The starting design was a 126-residue nanobody (VHH), modelled against a polymerase nucleotidyl transferase domain-containing protein from Candidatus Uhrbacteria, possibly just one domain of it.

Target: MTINEIRNRTKPVFAVNNVTFAGVFGSVARGEGTPSSDIDLLVALRGRRSLLDLIRLQRELEEVLQHRVDLIPIDSLHPRVKPQAMAELCDIYGQRPAL

Starting nanobody: QVQLQESGGGLVMTGGSLRLSCAVSGRTFSIKVMAWFRQAPGKEREFVSGMSWRMRLTYSADSVKDRFTISRDKTKNTVYLQMNSLKPEDTAVYYCAAAKIRLFIFPLTPEDIDYWGQGTQVTVSS

Co-folded model of the target and the binder:
């Protein structure tokens, strides 16, 4: 699955789930993905959200992508890890938040 | 399910270097994080360094961050800990660890770990 396919399929899901930014990590972002590769996503969300909200978002993304999704909220990353994450990321939705 | 086998421990002089290896086998598709922990005599297991399995994000404890580097070999399912500038206080049994945690949270605690290796002894002499 290409980055453009991921971008196109996920856009409606991000729009209705208060996502302000999303990017892709891992083998897919590095151009090393296979047809069966899991999709690793980093997201920023507006407002408060529960763990249940994140699980629902992940399931919706898995449905539209037809792949396993590993969904990582940006604010769950340790401050020393966040710059590394942003350097590895391929943007697919919205605008990068300030570090 | 997942087997972790450490190697590379031993005796080394203060200021020396060692590289630990952890061979990872079995059903690894659920693994999200690999880490090294250590346990000195009379102490609790403590987090040393960790990395995301697929995303190449790394984090090391402050006490070792300038001296130890975690890495992996893409082709061999092997995780390494490069230990430089070793000190006597680094003497411990070092454990390879794997976790299924969906969220990337560092540092890890032993309660976060799903799979442990058997451990390898590192002894740093004066």
């Amino acid at each position: 699955m290409t980055i453009n396919e991921i971008r196109n399929r996920t856009k409606p899901v991000f729009a209705v789930n208060n996502v302000t930014f999303a990017g892709v990590f891992g083998s897919v972002a590095r151009g090393e993905g296979t047809p069966s590769s899991d999709i690793d996503l980093l997201v920023a969300l507006r407002g408060r959200r529960s763990l249940l909200d994140l699980i629902r978002l992940q399931r919706e993304l898995e449905e539209v992508l037809q792949h396993r999704v590993d969904l990582i909220p940006i604010d769950s990353l340790h401050p020393r890890v966040k710059p590394q994450a942003m350097a590895e990321l391929c943007d697919i939705y919205g605008q990068r938040p300030a570090l | 399910q997942v087997q972790l086998q450490e190697s590379g421990g031993g005796l080394v002089m203060t200021g020396g270097s060692l590289r630990l290896s952890c061979a990872v086998s079995g059903r690894t598709f659920s693994i999200k994080v690999m880490a090294w922990f250590r346990q000195a005599p009379g102490k609790e297991r403590e987090f040393v360094s960790g990395m995301s399995w697929r995303m190449r994000l790394t984090y090391s404890a402050d006490s070792v961050k300038d001296r130890f580097t975690i890495s992996r070999d893409k082709t061999k399912n092997t995780v390494y800990l490069q230990m430089n500038s070793l000190k006597p206080e680094d003497t411990a049994v070092y454990y390879c660890a794997a976790a299924k945690i969906r969220l990337f949270i560092f540092p890890l605690t032993p309660e976060d770990i799903d799979y442990w290796g058997q451990g390898t002894q590192v002894t740093v002499s004066s």

Every structure and every effect on binding here is a model's prediction, plausible but unmeasured. Numbering runs sequentially along each chain, without an antibody scheme.

CDR2 made most of the contacts. Its R54 formed salt bridges with the target's acidic cluster of D38, D40 and D70, while M55, L57 and Y59 lay along a surface running from the target's F25 to its H78–A85 stretch. From CDR3, R102 reached target Q58, and L103 and F104 rested on target P73 and L77. Each mutant was made from the incumbent, the best design so far, and compared with it.

## Mutant 1: L57V/F106Y

L57V/F106Y ranked worse and had no reliable pose. In CDR2, L57 had packed against target V81, Q84 and A85, which the shorter valine may struggle to reach. F106 in CDR3 had only grazed target H78 and V81, and tyrosine added a hydroxyl there. Either change could be responsible.

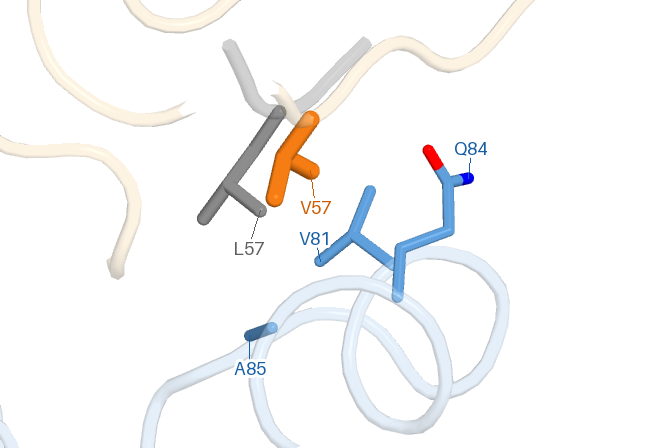
L57V beside target V81, Q84 and A85, with the old side chain gray, the new one orange and target residues blue. Only one of the repeated predictions is pictured each time, with dashes for its possible hydrogen bonds; some don't hold up in repeat predictions, and the text doesn't count them.

## Mutant 2: T58S/R102K

With T58S/R102K the ranking was about the same, so the incumbent stayed. Serine kept the CDR2 backbone hydrogen bond to target Q84, as expected of a bond that needs no side chain. K102 lost arginine's hydrogen bond and packing with target Q58, suggesting that these counted for little.

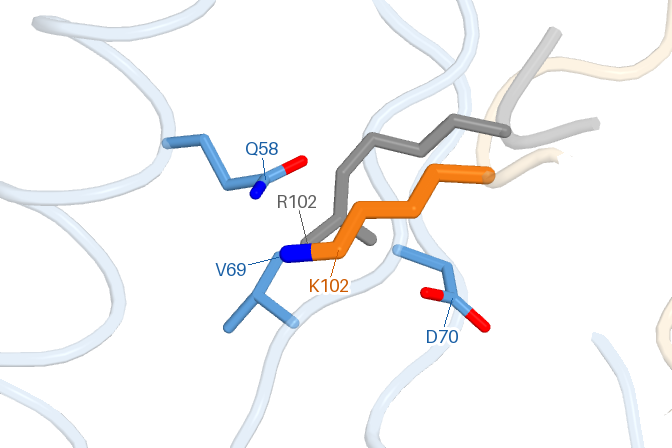
R102K with target Q58, V69 and D70.

## Mutant 3: L57G/Y59E

The modelled interface deteriorated sharply with L57G/Y59E, leaving no trustworthy pose. Glycine removed the leucine side chain altogether. Y59 in CDR2 had lain against target H78, R80 and V81 and hydrogen-bonded to R80. Glutamate could in principle pair with that arginine, but the two changes together probably stripped away too much nonpolar surface.

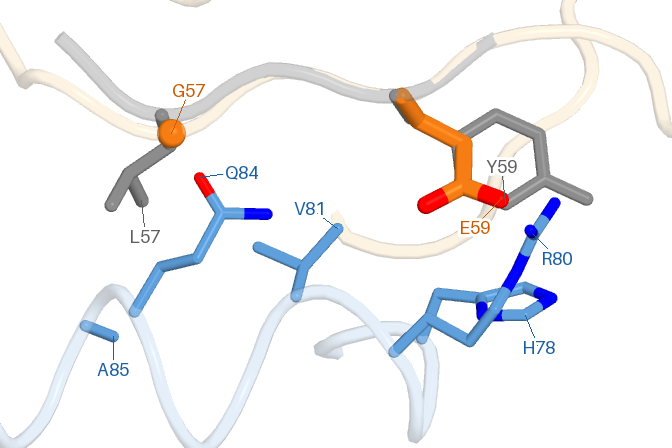
L57G/Y59E laid onto the incumbent's pose, with target H78, R80, V81, Q84 and A85.

## Mutant 4: F29Q/R54Y/M55H

F29Q/R54Y/M55H ranked worse and could not be placed with confidence. Tyrosine cannot replace R54's salt bridges to the three target aspartates, and histidine is more polar and rigid than the methionine that had fitted against target F25, D40 and I72. F29 in CDR1 had only brushed target R68, though it may support its own loop.

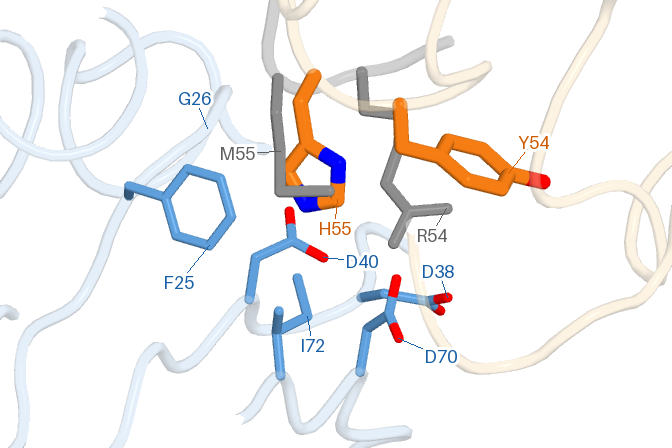
R54Y and M55H among target F25, D38, D40, D70 and I72.

## Mutant 5: T58S/R102Q/F106L

For T58S/R102Q/F106L the modelled interface deteriorated, and the pose was uncertain. T58S had been tolerated in mutant 2, which points toward the CDR3 changes. Glutamine removed the charge from a residue that had contacted target Q58, and leucine replaced a ring at the interface's edge. The old contacts do not say which mattered.

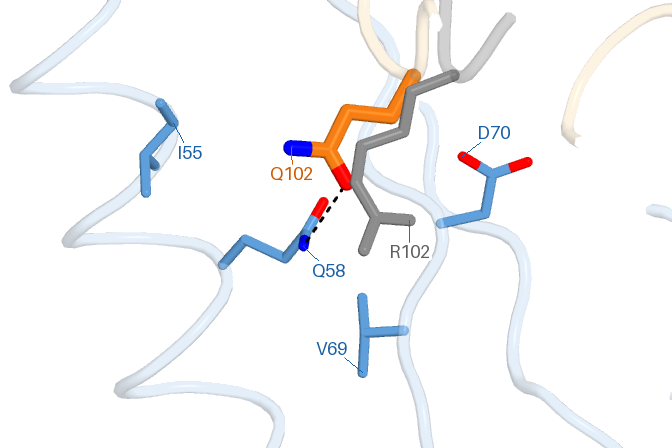
R102Q near the target's I55, Q58, V69 and D70.

## Mutant 6: M55N/L57T/L103S

M55N/L57T/L103S ranked far worse, without a dependable pose. Three hydrophobic side chains became small and polar at once: M55 against target F25 and I72, L57 against target V81 and A85, and L103 against target P73. Such groups cover nonpolar surface poorly and are costly to bury, a likely reason for the drop.

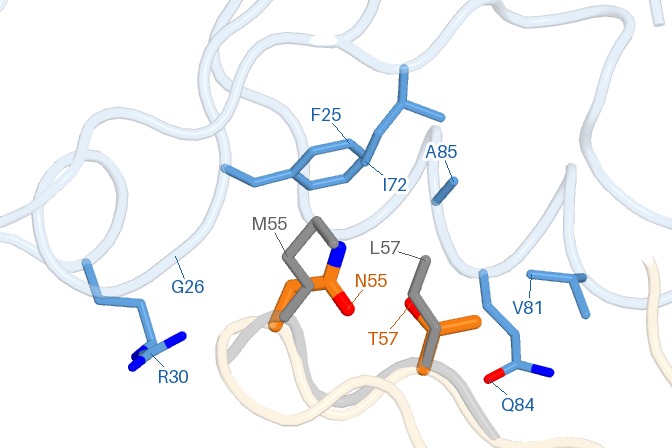
M55N and L57T laid onto the incumbent's pose, with target F25, I72, V81, Q84 and A85.

## Mutant 7: M55I/I105R/F106G

M55I/I105R/F106G ranked better and became the incumbent. I55 still packed on target F25 and D40, though no longer on I72. In CDR3, I105 had merely skimmed target S76, whereas R105 lay against S76 and L77 and made a backbone-to-backbone hydrogen bond with target H78. The binder's P107 also settled onto H78. Glycine at 106 may have let the loop draw closer, but no change was tested alone.

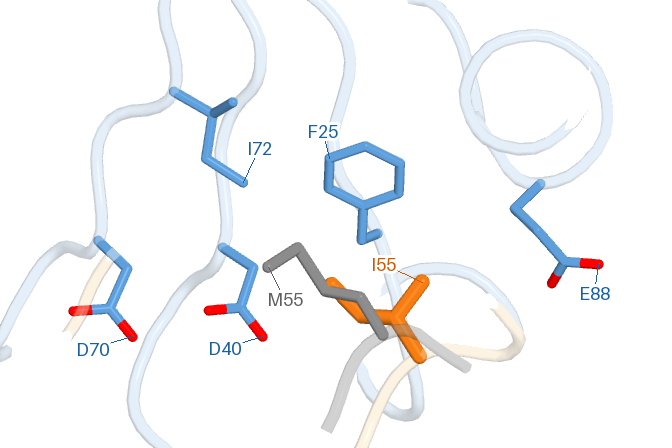
M55I with target F25, D40, D70, I72 and E88.

## Mutant 8: R54K/R102I/G106F

R54K/R102I/G106F ranked far worse, and no convincing pose emerged. In the incumbent, R54 bridged target D40 and D70, and R102 had salt bridges to target E62 and D70 plus hydrogen bonds to Q58 and the V69 backbone. Lysine offers fewer hydrogen bonds and isoleucine's side chain none, while phenylalanine put bulk back into CDR3. This mutant alone could not separate those effects.

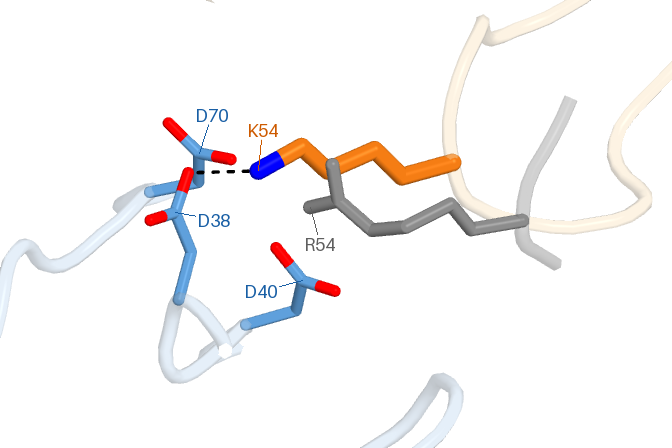
R54K facing target D38, D40 and D70.

## Mutant 9: R102K/R105I/G106F

The modelled interface deteriorated with R102K/R105I/G106F. K102 held no lasting contact, I105 lost the backbone bond to target H78, and both P107's packing and Y59's hydrogen bond to that histidine disappeared. F104 regained target L77, evidently too little compensation. Since I55 remained, the earlier gain probably owed something to the 105–106 pair.

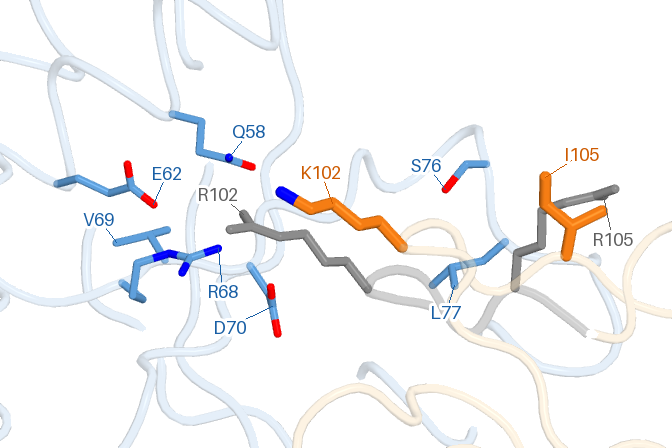
R102K and R105I with target Q58, E62, D70, S76 and L77.

## Mutant 10: I55L/Y59W/P107I

I55L/Y59W/P107I ranked far worse, with an unresolved pose. Leucine altered the shape presented to target F25 and D40. Tryptophan is bulkier than Y59 and lacks its hydroxyl, which put the hydrogen bonds to target H78 and R80 at risk. Isoleucine removed the rigid proline ring resting on H78. Disturbing both neighbours of that histidine may have been costly.

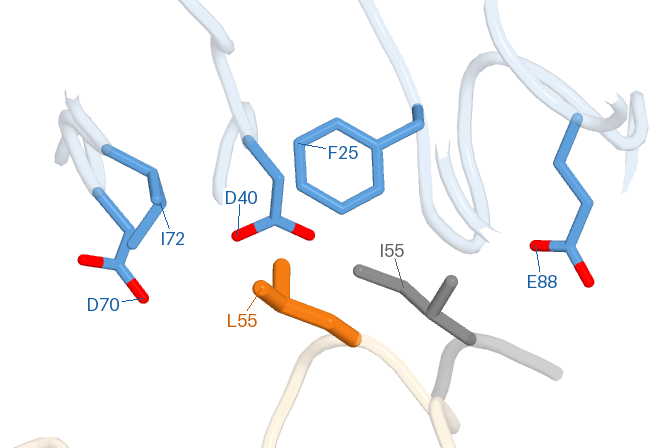
I55L with target F25, D40, D70, I72 and E88.

## Mutant 11: R56P/L103I

R56P/L103I caused a large deterioration in the modelled interface, and the pose was unreliable. R56 in CDR2 had sat near the like-charged target R30, but also packed on target E88 and formed a salt bridge with it. Proline removed that pairing and may have distorted the loop. L103 had rested on target I72, where isoleucine's branching might fit differently.

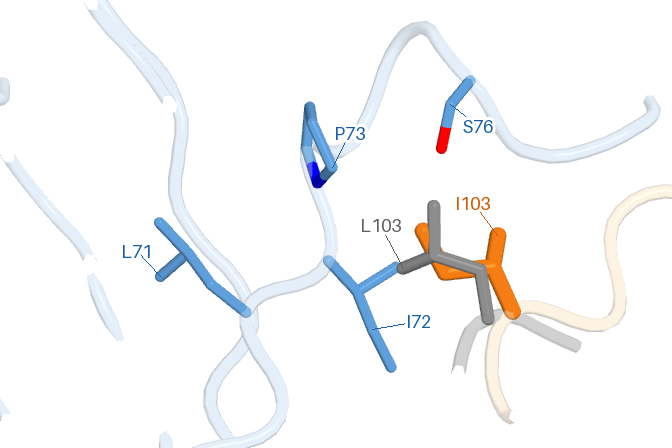
L103I laid onto the incumbent's pose, with target L71, I72, P73 and S76.

## Mutant 12: R54K/R102I

R54K/R102I improved the modelled interface and took over as incumbent. K54 kept only the salt bridge to target D40, and I102 lost all of arginine's steady contacts, so the contacts do not explain the gain. However, mutant 8 differed from this one only by G106F and had ranked far worse. That isolates phenylalanine at 106 as harmful in this background, perhaps because it restricts the loop.

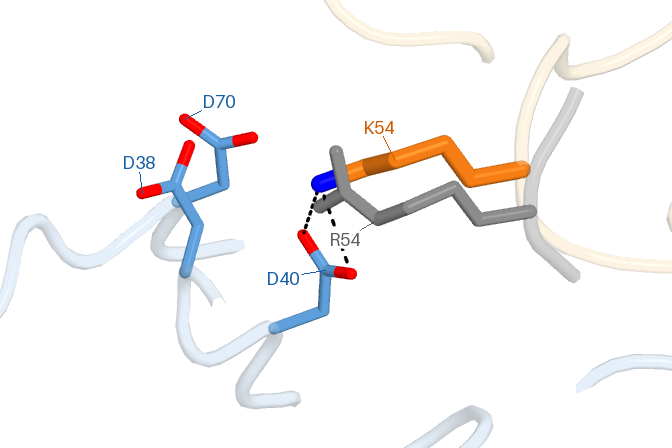
R54K beside target D38, D40 and D70.

## Mutant 13: K54R/A99G

K54R/A99G ranked better and was carried forward. Where lysine had reached only target D40, arginine bridged D38, D40 and D70, a good use of its broad guanidinium group. Position 99 in CDR3 had no steady target contact before or after, so any effect of glycine was presumably indirect. The salt bridges are the visible explanation, although the changes were not separated.

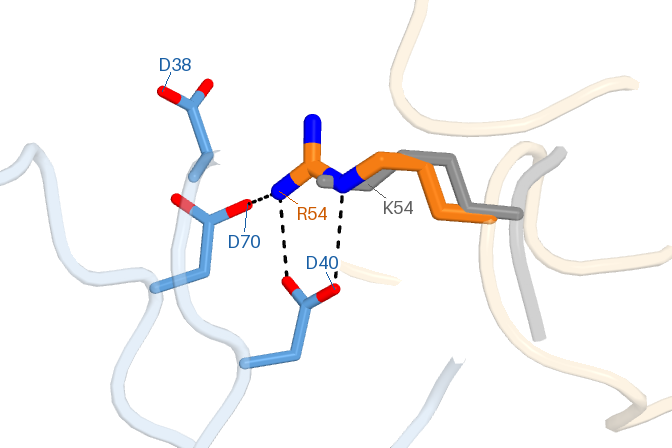
K54R with target D38, D40 and D70.

## Mutant 14: R54K/I102Y

With R54K/I102Y the ranking was far worse. K54 made no salt bridges and only grazed target G26, S27, D38 and D40. Y102 brushed target Q58 and D70, while the binder's I55 and L103 lost their packing on D40 and D70, respectively. Lysine had been workable in mutant 12, so the tyrosine, or the combination with it and G99, may have unsettled this area.

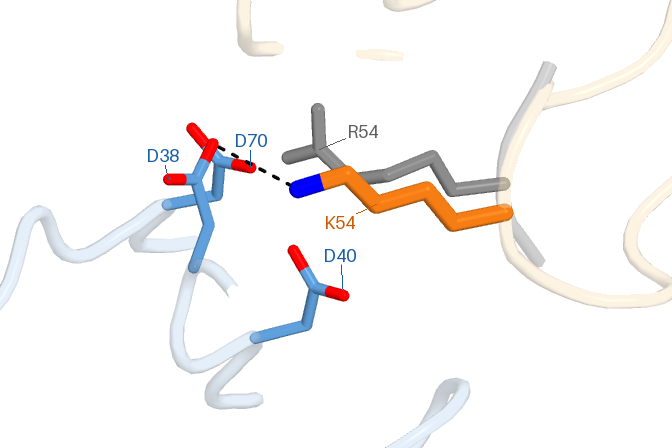
R54K near target D38, D40 and D70.

## Mutant 15: R54Y/L103Y/R105Q

The modelled interface deteriorated badly for R54Y/L103Y/R105Q, which had no credible pose. Position 54 lost the charge behind three salt bridges, a larger ring replaced the leucine on target D70, and glutamine shortened the side chain lying along target S76 and L77. Removing two positive charges probably suited this partly acidic site poorly.

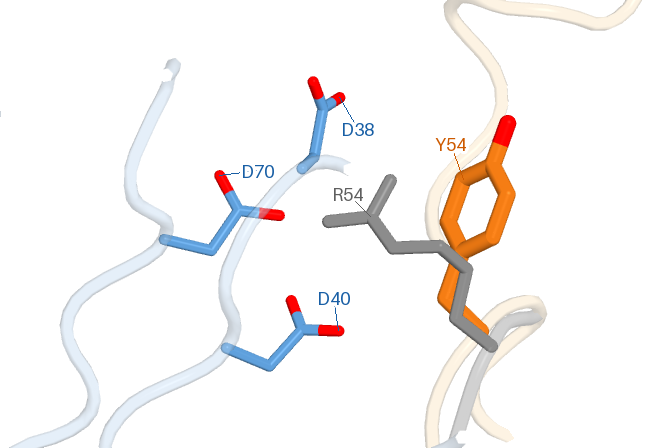
R54Y laid onto the incumbent's pose, with target D38, D40 and D70.

## Mutant 16: T58S/F104L

T58S/F104L ranked far worse. S58 kept the backbone bond to target Q84. F104 had packed on target V81, whereas leucine lay against I72 and L77 and gained a backbone hydrogen bond with H78. Meanwhile the binder's L103 and P107 lost their packing on target D70 and H78. Given serine's earlier tolerance, F104L is the likelier cause, possibly by shifting CDR3.

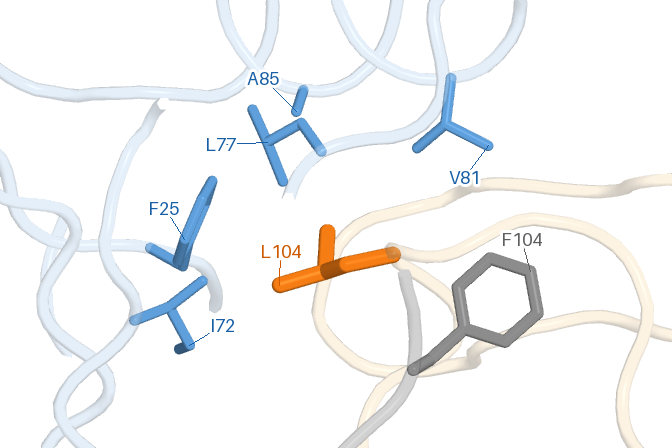
F104L among target F25, I72, L77, V81 and A85.

## The final design

Mutant 13 was the best overall, ranking far better than the start with a confidently predicted interface. Its net changes were M55I/A99G/R102I/I105R/F106G.

Final nanobody: QVQLQESGGGLVMTGGSLRLSCAVSGRTFSIKVMAWFRQAPGKEREFVSGMSWRIRLTYSADSVKDRFTISRDKTKNTVYLQMNSLKPEDTAVYYCAAGKIILFRGPLTPEDIDYWGQGTQVTVSS

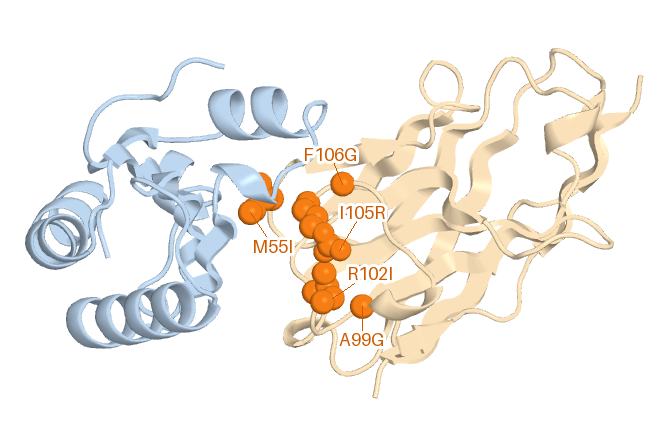
The final complex, with the target pale blue, the binder pale orange and side chains that differ from the start as orange spheres.

## What this target wants

The predictions favor positive charge at the target's acidic cluster, with binder R54 spanning D38, D40 and D70, and K32 also pairing with D70. Lysine at 54 was workable in one background but made fewer bridges.

Along CDR2, they favor a hydrophobic residue such as isoleucine at 55 against target F25, leucine at 57 against V81 and A85, and tyrosine at 59 against H78 and R80. Binder T58 and S60 contribute backbone hydrogen bonds to target Q84 and R80, and framework D62 adds a salt bridge to R80.

In CDR3, the favored arrangement has L103 on target D70, F104 on V81, R105 along S76 and L77 with its backbone bonded to H78, then glycine at 106 and P107 on H78. Position 102 needed no steady target contact.

The best-supported thing to avoid is phenylalanine at 106 in the remodelled loop. Small or polar replacements at 55 and 57, tyrosine at 54, proline at 56, and substitutions for Y59, L103 or F104 also appeared only in mutants that ranked worse, though always alongside other changes.